Design review of a minibinder against a Pseudoalteromonas nuclear transport factor 2 family protein

Target sequence: MKFQYRFSVLFLVSFTAMASPNHGFSAKSNQDPIFIEKCELYKQALKEGDLPLLKSFVEKRWLEGDKAPRVEQHILKKANRYQQVLSDAGNYIVQEKRLSTMTKDNVAQVLITWTNGDKFTMHDGCVFEKIESSELWEIDL

Starting minibinder, 81 residues: NLLEEYLRKREKIIREYKDIFKNHKKDVKEIPAALLAAGLPSPDNQTFDAESLEAMETFEFQLQMLESEYEELKEEKEKKQ

Predicted starting complex, target first:
């Protein structure tokens, strides 16, 4: 009788799909904490100018057609502007991140407040929308 | 009908961004022309508000891309005739 320890191989195969997509992700409601997670990831990508990560938030058809250069230019422009905003803000501290309660059920809005002591308060955030006729969500870029 | 679909999508974008801008207690340097035409009030002051600036850029881009898609579909339809 030849029995081998093969359980670990089967167990490893089941572990391959842990990350959610950044475009077309699921959420339980417009109050799901996933939106804060996605907004943080998006803002970090803007700060770093991480083009591959920024593109992961965009619907694939916009990245594969004749509009792809215009979409990429828009994304890079947003990253450059965000980096300029952070540079102008100087030494800032995130004071608050929360979900707005003032949006319709098909819209989620993350509100972020940054502060540089008592002299400067900046308002930041992300907007997400439910994709028509689905339970999947996307960021407004 | 291509025009009806374009107008429906355009109105949806405008309506959604009206709500977003109304919910912000913010002053912005400039409001996109499409929002002014839709009747959003002008802010009284200039202030630094990254959320409003980003929302204005996104709104303008979404409208530009929608119009571009409509123009391409219309051109394709004309070529088939």
């Amino acid at each position: 009788m030849k029995f081998q320890y093969r359980f670990s191989v089967l167990f490893l195969v089941s572990f391959t799909a842990m990350a959610s997509p950044n475009h077309g992700f699921s959420a339980k409601s417009n109050q799901d904490p996933i939106f804060i997670e996605k907004c943080e990831l998006y803002k970090q990508a803007l700060k770093e100018g991480d083009l591959p990560l920024l593109k992961s938030f965009v619907e694939k058809r916009w990245l594969e057609g004749d509009k792809a250069p215009r979409v990429e230019q828009h994304i890079l422009k947003k990253a450059n502007r965000y980096q300029q905003v952070l540079s102008d803000a100087g030494n800032y501290i995130v004071q608050e991140k929360r979900l707005s309660t003032m949006t319709k059920d098909n819209v989620a809005q993350v509100l972020i407040t940054w502060t540089n002591g008592d002299k400067f308060t900046m308002h930041d955030g992300c907007v997400f929308e439910k994709i028509e006729s689905s339970e999947l969500w996307e960021i407004d870029l | 009908n291509l025009l009806e679909e374009y107008l429906r999508k355009r109105e949806k974008i405008i309506r959604e961004y009206k709500d977003i801008f109304k919910n912000h207690k913010k002053d912005v340097k400039e409001i996109p022309a499409a929002l002014l035409a839709a009747g959003l009030p002008s802010p009284d002051n200039q202030t630094f508000d990254a959320e409003s600036l980003e929302a204005m850029e996104t709104f303008e881009f979404q409208l530009q891309m929608l119009e571009s898609e409509y123009e391409e579909l219309k051109e394709e339809k004309e070529k088939k005739q």

The site on this nuclear transport factor 2 family protein took in a helical stretch from R61 to V85, strands and loops from Q95 to E132, and the C-terminal D140 and L141. All structures and outcomes here were computed, not measured, and real binding may differ.

Each variant was made from the incumbent, the best design up to that point, and compared with it. Mutations always refer to the binder. The first incumbent was the starting design, which could not be placed reliably on the target.

D49E/E51M lengthened an acid in the binder's strand and replaced another in helix 2 with methionine. Neither original residue had a known partner. Predicted affinity for the target fell relative to the incumbent. The variant's placement was also uncertain, so no contacts explained the loss.

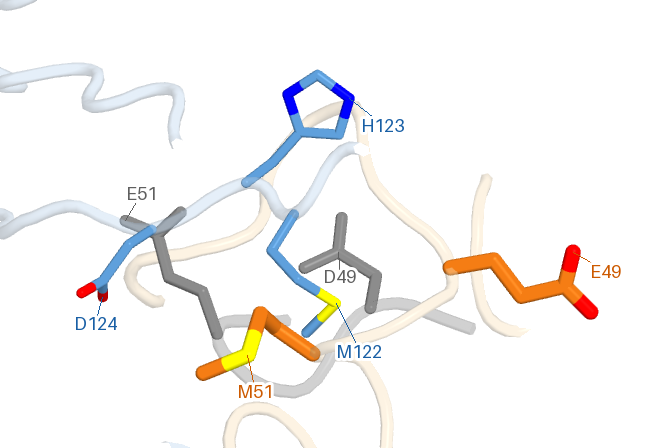
D49E/E51M near target M122, H123 and D124, with the old binder laid onto the new pose, old side chains in gray, new ones in orange and target residues in blue. Throughout, dashed lines are the polar contacts of just the one model drawn; the description keeps to bonds found in a majority of the models.

F61L exchanged an aromatic ring in helix 2 for a smaller aliphatic group. Set against the incumbent, it was a weaker predicted binder. The ring may have offered useful nonpolar surface, but there was no dependable complex in which to check.

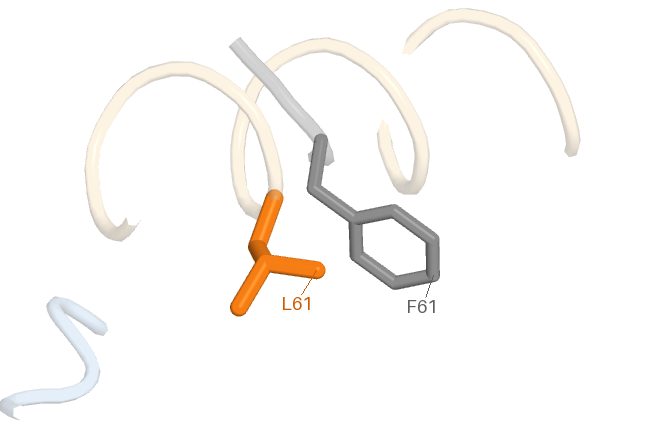
F61L, with the old binder overlaid on the new pose and no target residue near enough to draw.

E54K/E72N reversed one negative charge in helix 2 and neutralized another. As modeled, the pair appeared to impair binding. The binding mode remained unresolved, and the two effects could not be separated.

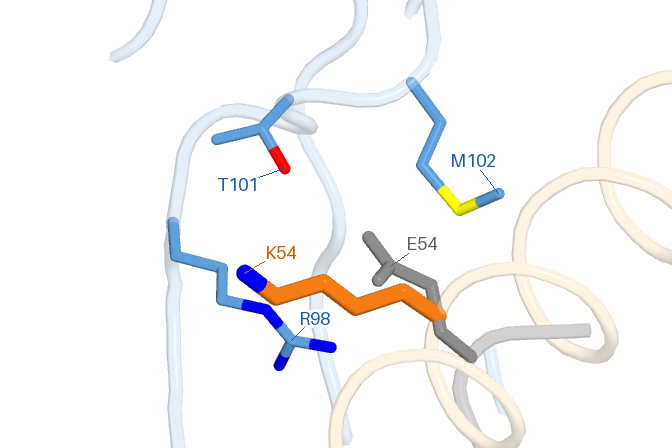
E54K with target R98, T101 and M102, the old binder superposed on the new pose.

L53K/E54R put basic side chains in place of a neighboring leucine and glutamate in helix 2. Computed affinity dropped below the incumbent's, again without a trustworthy interface to interpret.

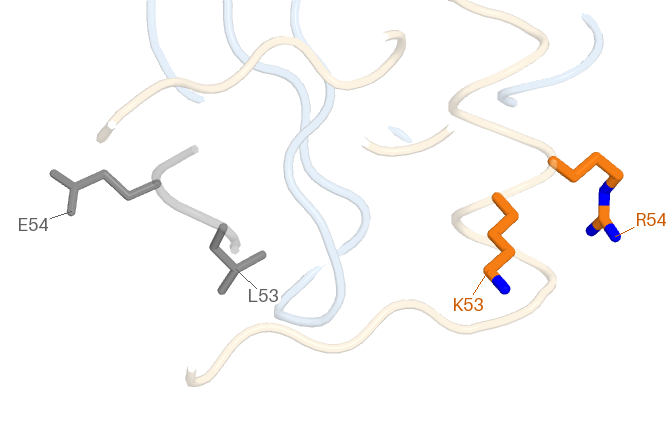
L53K/E54R, with the old binder laid onto the new pose and no target residue within drawing range.

E51S/F61H gave helix 2 a small polar residue in place of an acid and a more polar ring in place of phenylalanine. This variant was predicted to bind more weakly than the incumbent. It found no settled position, and either mutation could have been responsible.

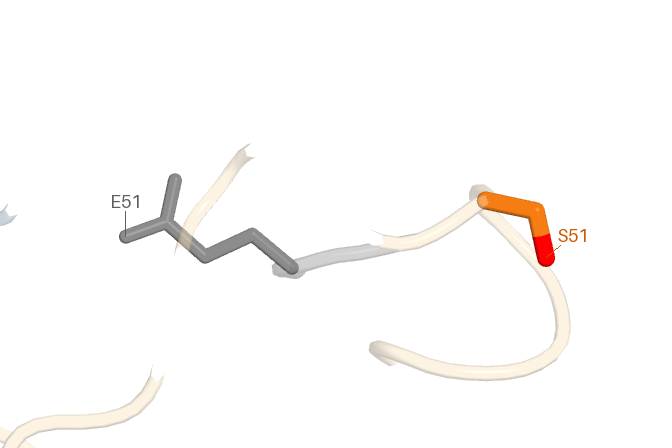
E51S, with the old binder overlaid on the new pose and no target residue close by.

T58K replaced a short, branched side chain in helix 2 with a long cationic one. In the model it appeared to weaken binding. The geometry was too uncertain to say whether size or charge mattered.

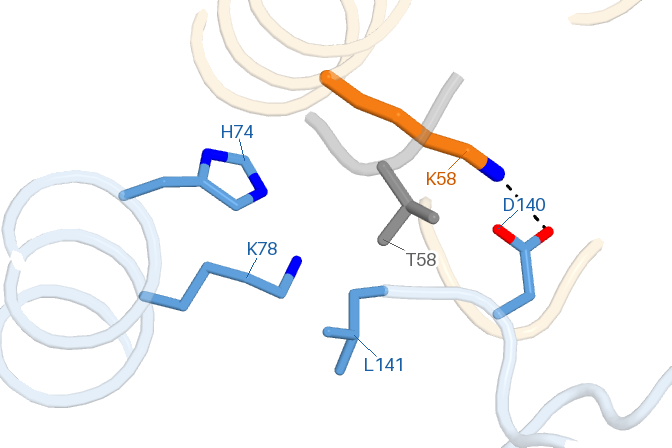
T58K with target H74, K78, D140 and L141.

R8M/Q64I introduced a hydrophobic residue into each binder helix, at polar positions with no established contacts. Expected affinity fell, with no reliable structure to show why. The starting design remained the incumbent.

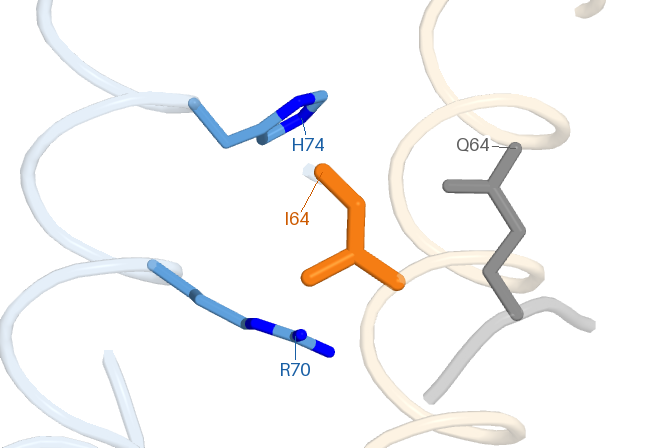
Q64I beside target R70 and H74.

E16K reversed a charge in helix 1, where the glutamate had no assignable partner. Set against the incumbent, it was a far stronger predicted binder, and it was carried forward. The binder now took a well-defined position, with K16 lying against target V107 and E129 and forming salt bridges to E129 and D140. A glutamate would probably have been repelled by those acids, whereas lysine could pair with them and rest its aliphatic stem on the valine. Because the mutation was made alone, the gain could be assigned to it.

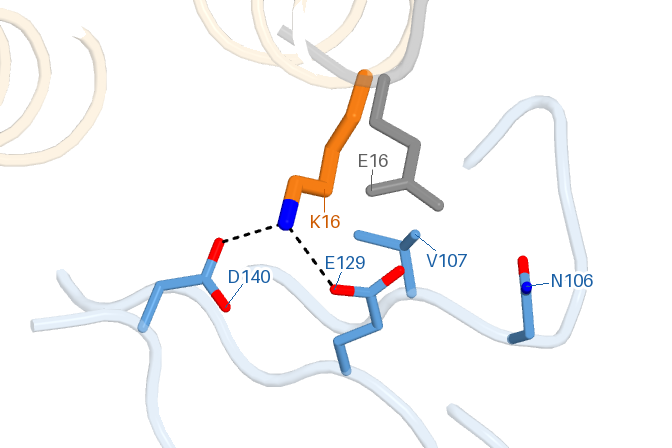
E16K among target N106, V107, E129 and D140.

L53M/Q62H altered two helix 2 residues: L53 had no consistent contact, and Q62 hydrogen-bonded to target D140. The modeled pair appeared to impair binding and was dropped. M53 only grazed target R81, and H62 bonded to the backbone of target L141 instead of to D140. Some polar contacts formed elsewhere, but binder E69 lost its salt bridge to target R61, and binder K16 left target V107. Disturbing the contacts around D140 was a plausible cause, though neither mutation was tested alone.

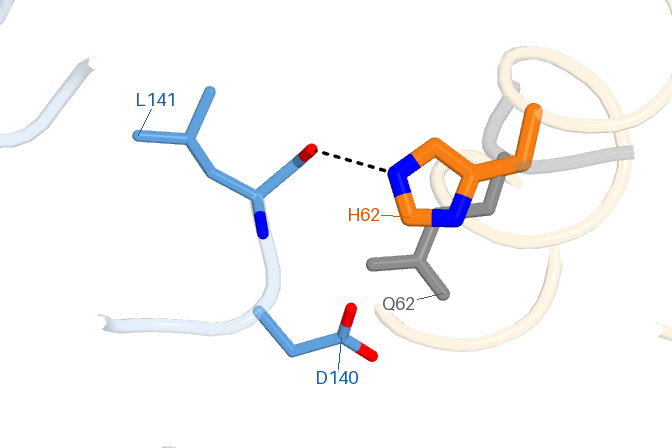
Q62H beside target D140 and L141.

E51F/E54D also changed helix 2. E51 had lain against target D124 and G125, with a main-chain hydrogen bond to H123. E54 had bonded to target Y42 and formed salt bridges with K43 and K78, but sat close to the like-charged D124. Predicted affinity rose, and this variant became the incumbent. F51 kept the old contacts and reached target V127, while D54 held K78, gave up Y42 and K43, and no longer approached D124. Better nonpolar packing and less repulsion could both have contributed.

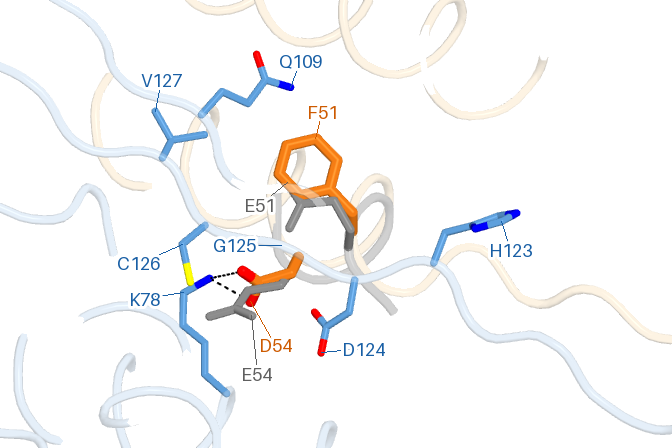
E51F/E54D with target K78, Q109 and H123 through V127.

F48Y added a hydroxyl to a binder strand residue that contacted target V85, F120 and M122 and paired its backbone with T121 and H123. The variant was an equivalent predicted binder, so F48 stayed. Tyrosine made the same contacts, suggesting that the ring and backbone did the work and the hydroxyl was merely tolerated.

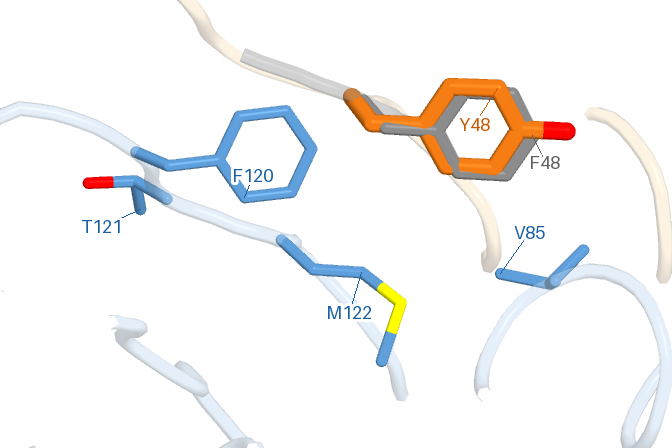
F48Y with target V85, F120, T121 and M122.

I20V/P41I trimmed a helix 1 side chain and replaced a loop proline. I20 had rested against target V107 and V127, with its backbone bonded to Q109, while P41 only brushed target D118. In the model the pair appeared to enhance binding, and both mutations were kept. V20 retained the bond and the V127 contact but leaned on Q109 in place of V107. I41 made only glancing contact with target T115, D118 and T121, although its neighbor S42 gained a main-chain hydrogen bond to D118. Removing proline may have let the loop settle, but its effect was not separated from that of valine.

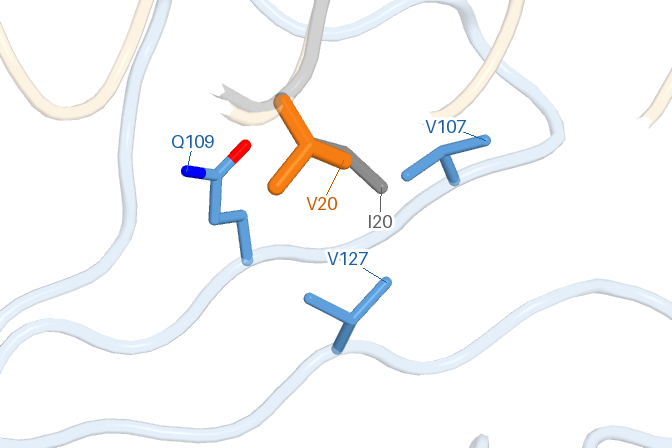
I20V with target V107, Q109 and V127.

A50L/D54E enlarged two helix 2 residues. A50 had touched target M122 and bonded to the H123 backbone, and D54 had paired with target K78. Computed affinity stayed about level, and the incumbent stood. L50 reached further, to target Y82 and V85, while E54 kept its backbone bond to K78 but lacked the salt bridge. Added packing may have offset the lost charge pair, or both changes may have mattered little.

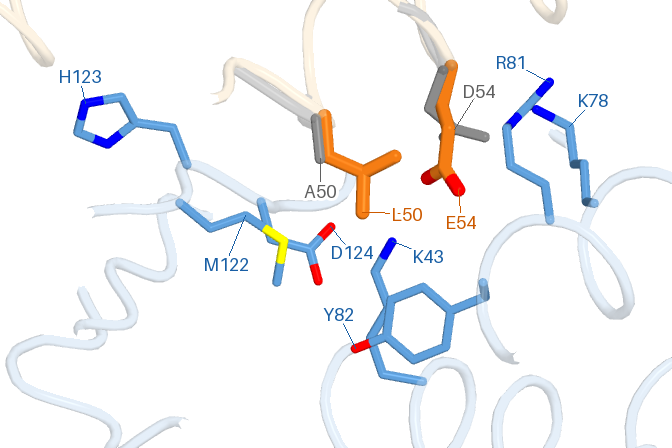
A50L/D54E with target K43, K78, R81, Y82 and M122 through D124.

T58Q lengthened a helix 2 residue that hydrogen-bonded to target K78 and sat against D140 and L141. It was predicted to bind about as well as the incumbent and was not adopted. Glutamine preserved those contacts, which suggested that either neutral polar side chain could serve.

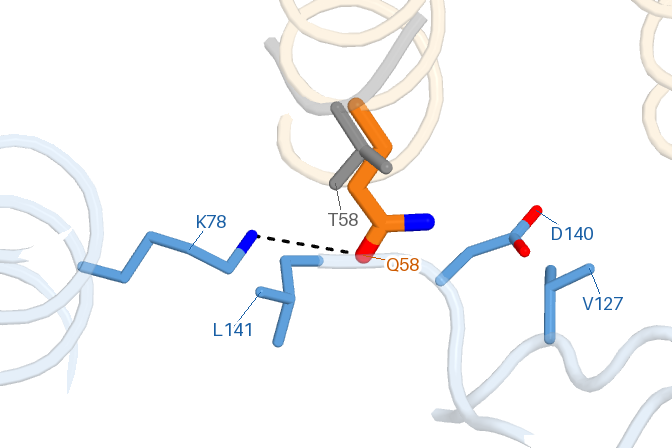
T58Q with target K78, V127, D140 and L141.

Q62F/E69D changed the helix 2 residues that hydrogen-bonded to target D140 and formed a salt bridge with target R61, respectively. As modeled, it appeared to impair binding severely, and it was discarded. Both interactions vanished and the binder shifted, leaving F62 in faint contact with target L141, and D69 with target W62 and K67. A phenylalanine side chain cannot donate the hydrogen bond, and aspartate may have been too short to reach R61. Their shares of the loss were unknown.

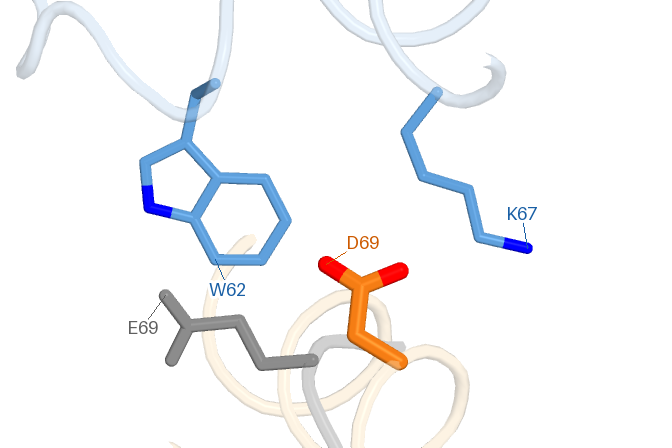
E69D near target W62 and K67, with the old binder superposed on the new pose.

K26R/Q64D changed a helix 1 lysine that lay against target M102 and a helix 2 glutamine that skimmed target R70. Predicted affinity was essentially unchanged, and the incumbent was retained. R26 hydrogen-bonded to the backbone of target T101, apparently an even exchange for the earlier packing. D64 remained marginal to R70 and formed no salt bridge despite the opposite charge.

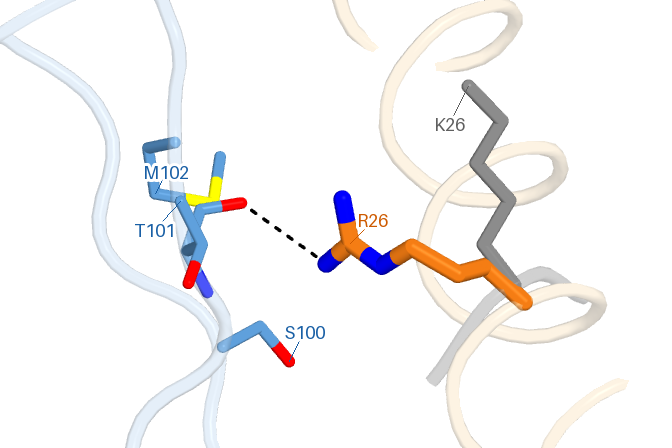
K26R with target S100, T101 and M102.

The best design overall was E16K/I20V/P41I/E51F/E54D, which had a confidently modeled interface and was predicted to bind far better than the start.

Final sequence: NLLEEYLRKREKIIRKYKDVFKNHKKDVKEIPAALLAAGLISPDNQTFDAFSLDAMETFEFQLQMLESEYEELKEEKEKKQ

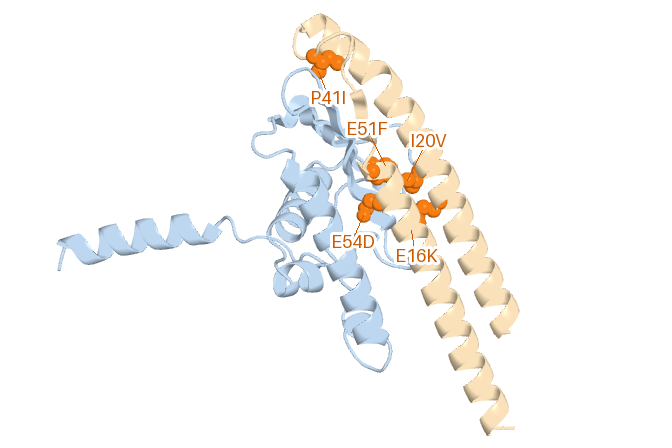
The final complex, with the target in pale blue, the binder in pale orange and the side chains that differ from the start as orange spheres.

Above all, the predictions favored a positive charge at binder position 16, where lysine met target E129 and D140. Binder R8 and K12 continued that pattern against target E132. The target's basic helical stretch was matched by acids, with binder D54 at K78, E57 at K77 and R81, E69 at R61 and E72 at K67.

The favored interface also paired the backbone of binder S42, Q46, F48, A50 and F51 with the target segment from D118 to H123. It accepted either phenylalanine or tyrosine at position 48, against target F120 and M122. Binder F51 and V20 supplied nonpolar contact with target V127, although their predicted gains came jointly with D54 and I41, respectively. Further hydrophobic packing came from binder V28 and I31 at target L111 and H123, from F61 at target V71 and H74, and from M65 at target W62.

Near the target's C terminus, the predictions favored neutral hydrogen-bonding side chains on the binder: threonine or glutamine at 58, and glutamine at 62. They argued against glutamate at 16 and against both variants that replaced Q62, especially the one that also shortened E69. With less certainty, since those complexes were poorly defined, they also disfavored lysine at 58, leucine at 61 and the variants carrying a basic residue at 54.